# Reshaping a minibinder against a YdhG-like protein

A phenylalanine sits on a loop of our target, a bacterial YdhG-like domain-containing protein, among tyrosines, a methionine and a tryptophan. We approach it with an 81-residue helical minibinder.

Here is the target: MLRNANSKSNDVLPGGVDEYIEKCPKDVQVRLTDIRIAIQAAAPGSTETVSYFQMPGYFYEGYDYNGMFAWFSFKKPHVRLHVRPPVLEDNKEDLGGYASTKAIVSFPVDRAIPKILVKKLVKASIKAMKQKNESA

And here is the starting binder: GLSEELKEYIKKVKEALDKLKKEYPDNPDVQDEAEALREHLDYFEESVQDPPFYRMTTKQQIEEIFKDVIQQLEKALAANQ

Here is the predicted structure of the unmutated complex.
């Protein structure tokens, strides 16, 4: 079967995100899938890739790395959402007790993903990404 | 694991990011974006110890990402003159 016009390895196609999740422990897969679904709901029409650091990441067609706005990853004992700064600082009141950095918020694997929060952060990150690309 | 060439390049990128943060200590865009890229590089280096998570990232890809970040920051710095 021929791939689309820009044939690429499995690491740059949506199938790479499936493989990333499938290689994680089963309880982690549930959490990562919840994050994935929340990102996709917040960012309809976006493209998934694992080409950026082997980490599931999201962008709209035609953008480079600076056009990416969300990623997720597993680092025991957490699953993580990565977003553009300053989204986490600007939404600090909504983060509650979740640990965060400039770009990463961490969710314990043993608890449900706060899907509404994830969607809010992703939408804010899309806005931040667009503003950064339109600066100057 | 990572090739020696790629390990050395990642170290150079991290050093360049640290220099930017020191040069612009009061610029939140520089601080935030440099730290975000460092966090992704740290994740990548840790993930290489698990072969299913390591594929297709090359020195060239990391170089392109670093250039994109620098270009975005240069625009932000020019806007803040």
């Amino acid at each position: 079967m021929l791939r689309n016009a820009n044939s690429k390895s499995n690491d740059v196609l949506p199938g790479g995100v499936d493989e990333y999740i499938e290689k994680c422990p089963k309880d982690v897969q549930v959490r990562l899938t919840d994050i994935r679904i929340a990102i996709q709901a917040a960012a309809p029409g976006s493209t998934e890739t694992v080409s950026y650091f082997q980490m599931p990441g999201y962008f709209y067609e035609g953008y480079d790395y600076n056009g990416m706005f969300a990623w997720f990853s597993f680092k025991k004992p957490h699953v993580r959402l990565h977003v553009r700064p300053p989204v986490l600082e600007d939404n600090k009141e909504d983060l509650g007790g979740y640990a965060s950095t400039k770009a990463i918020v961490s969710f314990p694997v043993d608890r449900a993903i706060p899907k509404i929060l994830v969607k809010k952060l992703v939408k804010a990150s899309i806005k931040a990404m667009k503003q950064k690309n339109e600066s100057a | 694991g990572l090739s020696e060439e790629l390990k050395e390049y990642i170290k150079k990128v991290k050093e360049a990011l640290d220099k930017l943060k020191k040069e612009y200590p009061d610029n939140p865009d520089v601080q935030d974006e440099a730290e975000a890229l460092r966090e992704h590089l740290d994740y990548f280096e840790e993930s290489v110890q698990d072969p299913p998570f390591y594929r297709m990232t090359t020195k060239q890809q990391i170089e392109e990402i670093f250039k994109d970040v620098i270009q975005q920051l240069e625009k932000a710095l020019a806007a803040n003159q």

That phenylalanine is the target's Phe53. The binder initially meets it with Leu37, His40, Leu41 and Phe44 from helix 2 and Ile65 from helix 3. The binder has a Phe53 of its own, in the loop between those helices.

Every structure here, and the direction of every binding change, comes from computation, with no measurement to confirm it. At each step we change the binder and compare it with the running best.

## Step 1: Glu33 to Met and Val69 to Ala

Glu33, in helix 2, forms salt bridges with target Arg84 and Lys132, while Val69, in helix 3, rests on target Tyr65. The predicted verdict is destabilizing for binding, so we keep the starting design. Met33 reaches Tyr65, but Ala69 has no lasting contact. Lost charge pairing, lost bulk or both could be responsible.

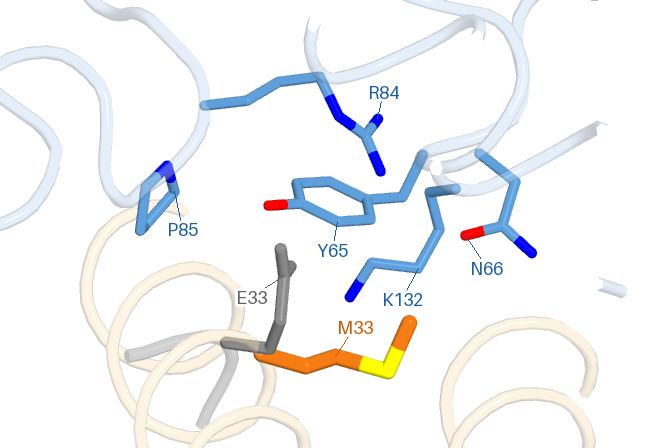
Glu33 to Met near target Tyr65, Arg84 and Lys132, with the old side chain gray, the new one orange and target residues blue. Throughout, dashed lines are the polar contacts of just the one model drawn; the text goes by what most predictions agree on, which may be fewer bonds.

## Step 2: His40 to Arg

His40 lies against target Phe53, Met55 and Trp71 and hydrogen-bonds to Tyr65. This change produces tighter predicted binding and becomes the running best. Arginine keeps those partners and adds hydrogen bonds to target His82 and the Val83 backbone. Its length probably lets it lie along the aromatic rings while its tip reaches polar groups.

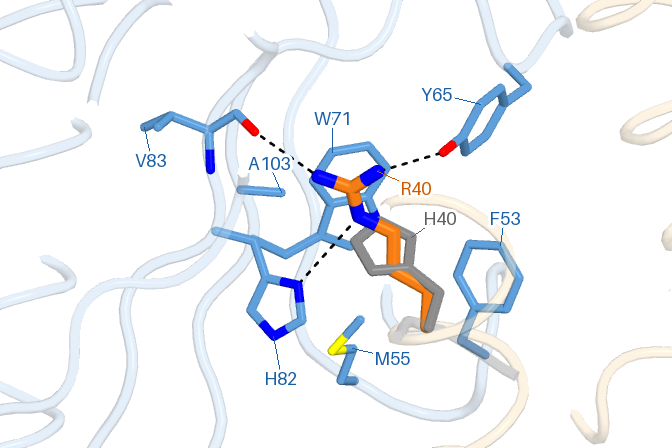
His40 to Arg among target Phe53, Met55, Tyr65, Trp71, His82 and Val83.

## Step 3: Thr57 to Leu and Lys75 to Asn

Thr57, in the loop, grazes target residues 51 to 54, and binder Lys75, in helix 3, grazes target Asn133 and Ser135. The pair is a predicted improvement, and we carry both forward. Leu57 only brushes target Val12, and Asn75 holds no contact. The binder shifts, however: its Asp29 pairs with target Lys132, and Arg40 now hydrogen-bonds to target Tyr52 instead of Tyr65. The new seating may explain the gain, but we cannot credit either change alone.

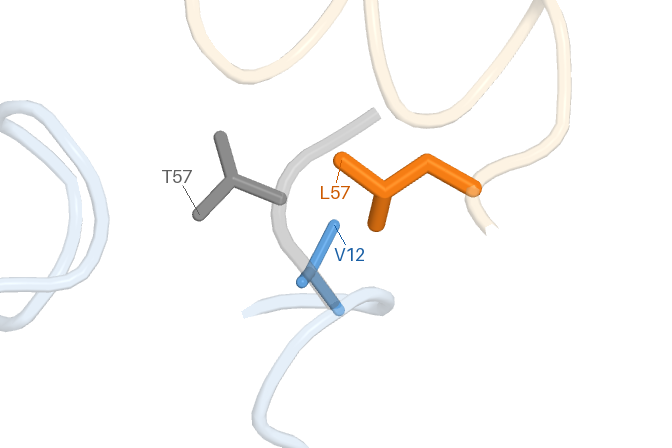
Thr57 to Leu near target Val12, with the old binder laid onto the new pose.

## Step 4: Asp68 to Ser

Asp68, in helix 3, leans on target Tyr65. This variant's predicted affinity comes out far behind. Serine loses the contact, the binder moves, and Arg40 loses its bond to target Tyr52. Aspartate's size or charge may help hold the pose.

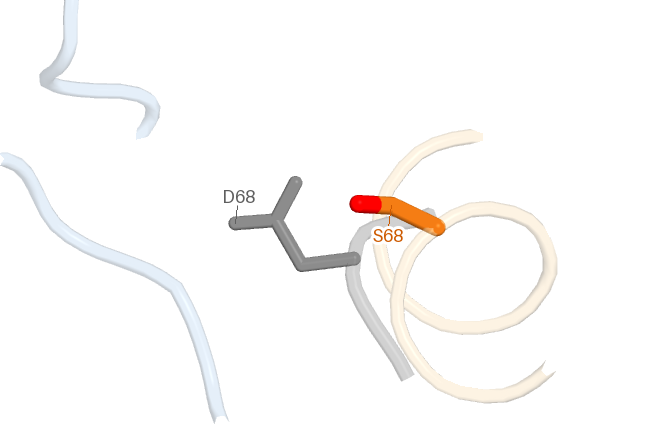
Asp68 to Ser, with the old binder laid onto the new pose and no target residue close enough to draw.

## Step 5: Arg55 to Tyr and Ile65 to Val

Loop residue Arg55 touches target Val12 and hydrogen-bonds to its backbone, while Ile65 meets target Val12, Phe53 and Gln54. The computed verdict is strongly destabilizing. In a shifted pose, Tyr55 skims target Gln54 and Val65 rests on Tyr52. Both have left Val12, which plausibly costs the binder an anchor.

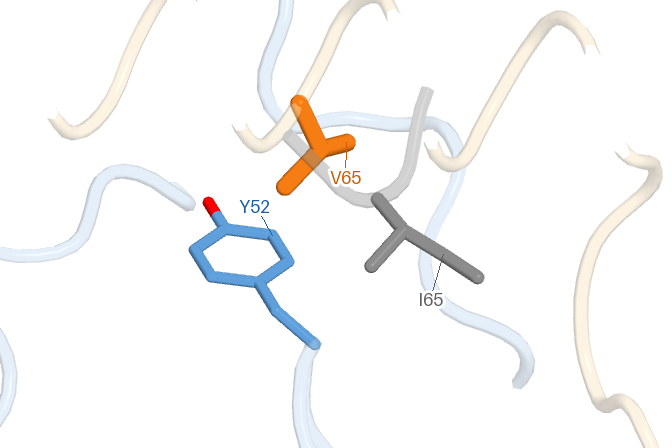
Ile65 to Val beside target Tyr52, with the old binder laid onto the new pose.

## Step 6: Arg40 to Gly and Asp68 to Ser

Arg40 covers target Tyr52, Phe53, Met55 and Trp71, and Asp68 touches Tyr65. Together these changes produce much looser modelled binding. Both replacements make only glancing contact. Glycine presumably leaves a gap and makes the helix floppier, but Ser68 already fares badly alone, so glycine's share is unclear.

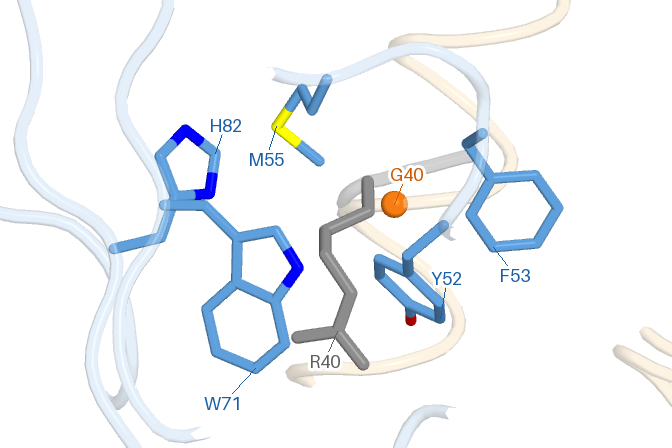
Arg40 to Gly facing target Tyr52, Phe53, Met55 and Trp71.

## Step 7: Asp68 to Asn

We return to Asp68 and its contact with target Tyr65. Asparagine is a predicted setback, though milder than serine. It settles against target Tyr52, which Arg40 lets go. Since asparagine keeps aspartate's size without its charge, both properties may matter.

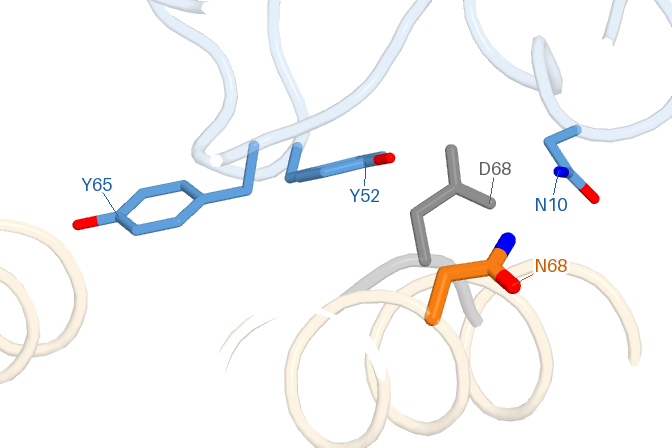
Asp68 to Asn near target Asn10, Tyr52 and Tyr65.

## Step 8: Ser47 to Lys and Ala76 to Val

Neither Ser47, in helix 2, nor Ala76, in helix 3, has a regular target partner. The variant's computed affinity comes out behind. Lys47 hydrogen-bonds to the backbone of target Phe74, and Val76 brushes Asn66, but Arg40's bond to target Tyr52 disappears. New contacts at the edge apparently fail to repay losses elsewhere.

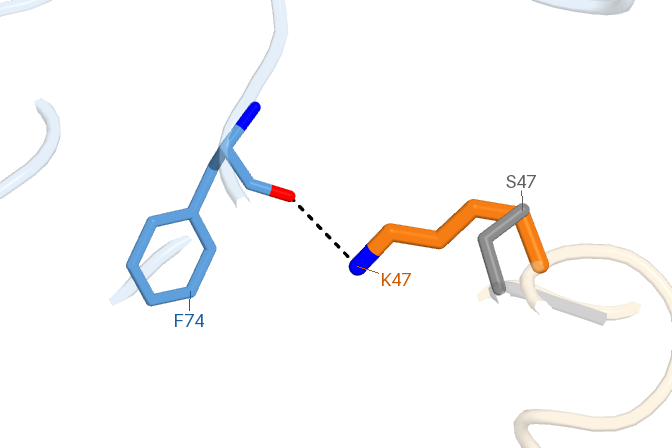
Ser47 to Lys beside target Phe74.

## Step 9: Ala79 to Gln

Ala79, near the end of helix 3, has no lasting contact with the target. The predicted verdict is neutral, and we keep alanine. Glutamine finds no partner either, which likely explains the tie.

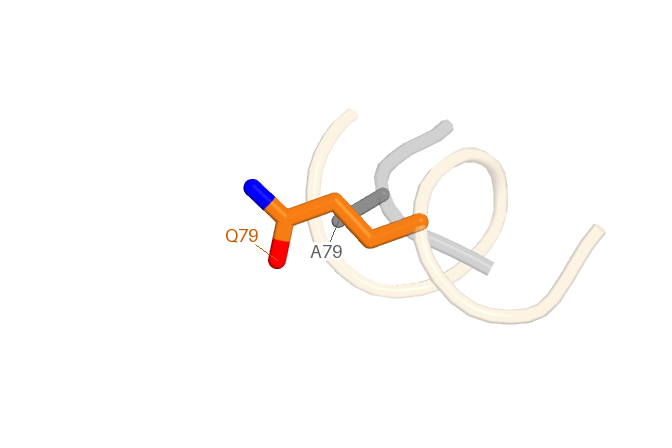
Ala79 to Gln, with no target residue near enough to draw.

## Step 10: Met56 to Leu

Met56 sits in the loop without steadily touching the target. Leucine produces roughly equivalent predicted binding, so methionine stays. The new side chain is just as unengaged, suggesting little depends on this hydrophobic swap.

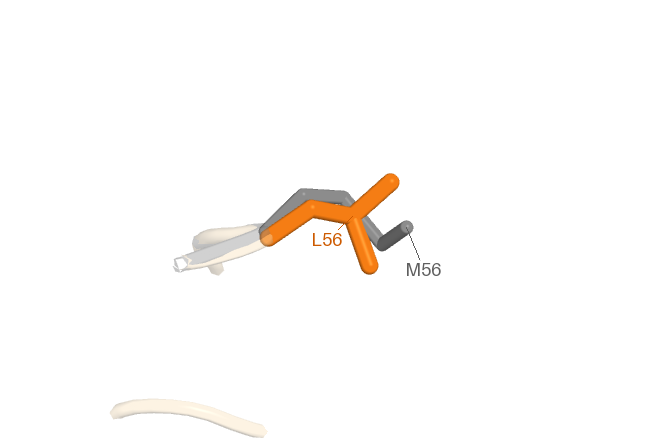
Met56 to Leu, with no target residue in drawing range.

## Step 11: Glu39 to Asp and Phe53 to Tyr

Glu39, in helix 2, hydrogen-bonds to target Thr101 and touches Ile104. Binder Phe53 nestles among target Tyr20, Lys23, Cys24 and Phe74. The pair is a large predicted setback. The shorter Asp39 keeps Ile104 but loses Thr101, while Tyr53 leaves the pocket and skims target Val12, Leu13 and Glu19. Either loss could contribute.

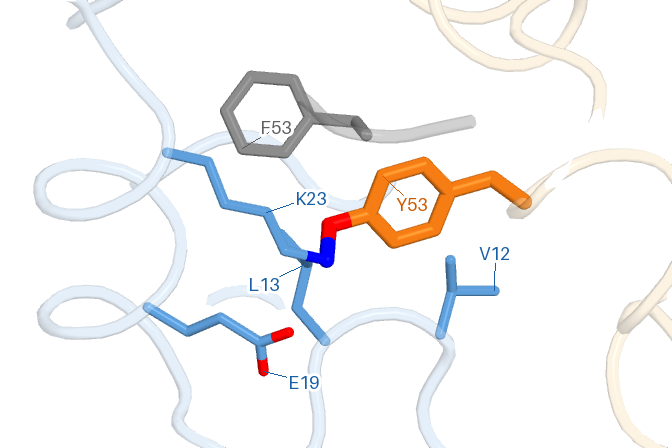
Phe53 to Tyr near target Val12, Leu13, Glu19 and Lys23, with the old binder laid onto the new pose.

## Step 12: Asp32 to Tyr and Glu39 to Asp

Asp32, in helix 2, touches target Pro85 and pairs with Lys102, close to the like-charged Glu89. Glu39 meets target Thr101 and Ile104. Predicted affinity comes out behind. Tyr32 lies against Pro85, Glu89 and Lys102, and this time Asp39 keeps the Thr101 hydrogen bond. The lost salt bridge may outweigh any relief from repulsion, though Asp39 could share the blame.

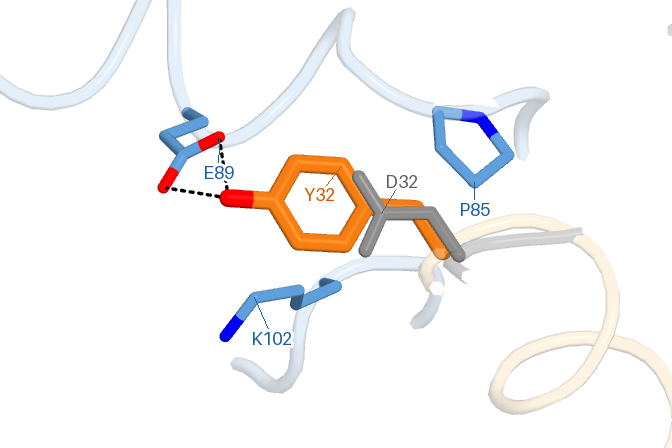
Asp32 to Tyr beside target Pro85, Glu89 and Lys102.

## Step 13: Leu37 to Tyr and Phe53 to Met

Leu37 contacts target Tyr52 and Phe53, while binder Phe53 occupies its pocket beside target Tyr20. The modelled verdict is strongly destabilizing. The binder moves, Tyr37 trades target Tyr52 for Tyr65, and Met53 retains only Tyr20. Crowding at the center and a poorly filled pocket are both plausible causes.

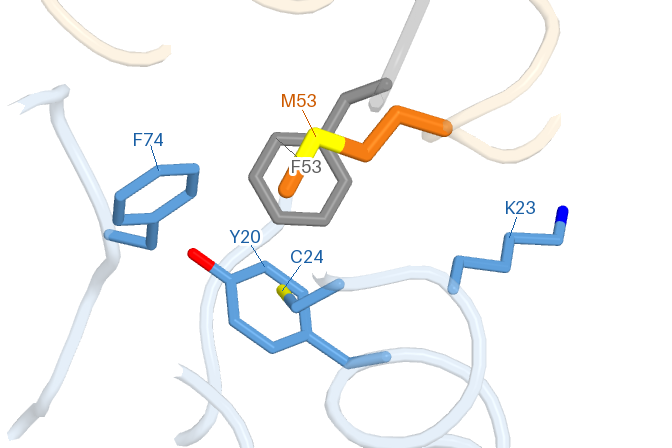
Phe53 to Met by target Tyr20, Lys23, Cys24 and Phe74.

## Step 14: Leu41 to Tyr

Leu41 presses on target Phe53. Tyrosine here produces much looser predicted binding. It still touches that ring, but the binder shifts, and the contacts of Asp29 with target Lys132 and of Arg40 with target Tyr52 are disturbed. The larger side chain probably does not fit.

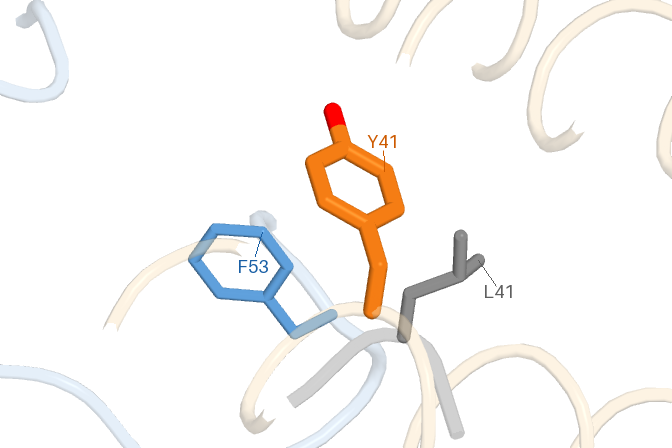
Leu41 to Tyr against target Phe53.

## Step 15: Ser47 to Lys and Val69 to Ala

Ser47 has no steady partner, and Val69 now rests on target Tyr52 and Phe53. These changes are a major computed setback. Lys47 merely grazes target Phe74, and Ala69 loses Tyr52. Thinner central packing is a reasonable explanation, but neither change is tried alone.

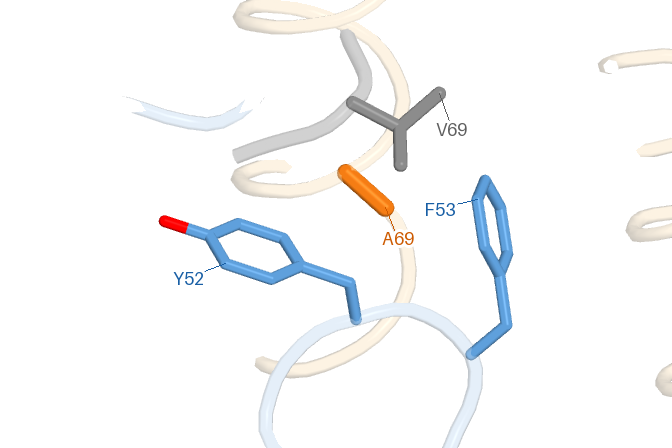
Val69 to Ala facing target Tyr52 and Phe53.

## Step 16: Phe53 to Tyr

Now we change only binder Phe53, the ring among target Tyr20, Lys23, Cys24 and Phe74. Predicted affinity comes out behind. Tyr53 touches target Leu13 and Lys23 instead, and binder Pro52 loses its hold on the pocket too. The hydroxyl seems unwelcome there. The loss is smaller than in step 11, suggesting that Asp39 adds a cost in that pairing.

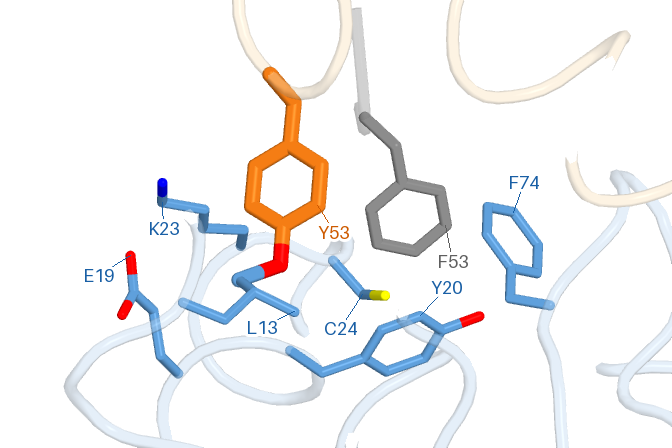
Phe53 to Tyr near target Leu13, Tyr20, Lys23, Cys24 and Phe74.

## Step 17: Glu64 to Ile

Glu64, in helix 3, touches target Asn10 near the like-charged Asp11. The predicted verdict is neutral, and glutamate stays. Isoleucine only brushes target Asn10 and Ser51, so reduced repulsion may be offset by reduced contact.

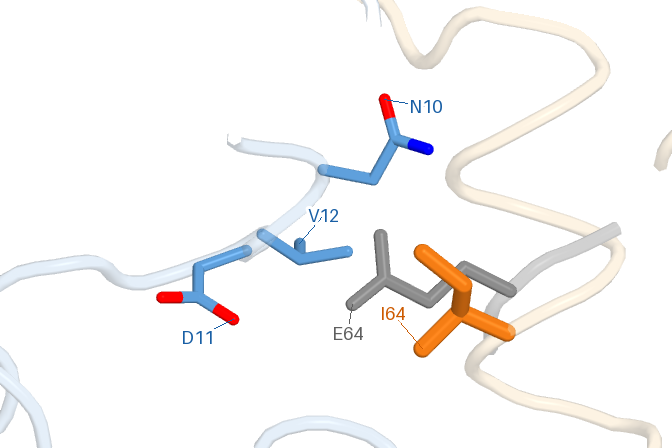
Glu64 to Ile near target Asn10, Asp11 and Val12.

## What this target wants

The best design comes from step 3 and carries His40 to Arg, Thr57 to Leu and Lys75 to Asn. It is predicted to bind far better than the start, with a confidently modelled interface.

Here is its sequence: GLSEELKEYIKKVKEALDKLKKEYPDNPDVQDEAEALRERLDYFEESVQDPPFYRMLTKQQIEEIFKDVIQQLENALAANQ

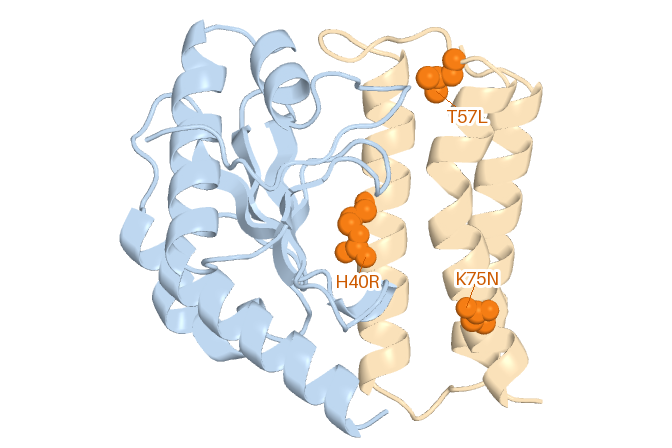
The final complex, with the target pale blue, the binder pale orange and side chains that differ from the start as orange spheres.

The predictions favor snug hydrophobic packing around target Tyr52 and Phe53, supplied by binder Leu37, Leu41, Ile65 and Val69. Beside these, they favor arginine at position 40, long enough to span the aromatic patch and still hydrogen-bond. In the binder's loop, they favor phenylalanine at 53 for the pocket by target Tyr20 and Phe74, and aspartate is preferred at 68, against target Tyr65.

Around the rim, binder Asp29, Asp32 and Glu33 meet target Lys132, Lys102 and Arg84, Glu39 reaches Thr101, and Arg55 holds the Val12 backbone. The evidence for keeping these is less direct, since none is changed alone. Binder positions 56, 64 and 79 tolerate the swaps tried.

Above all, the predictions argue against tyrosine at binder positions 41 or 53, serine or asparagine at 68, and new edge contacts that come at the expense of the center.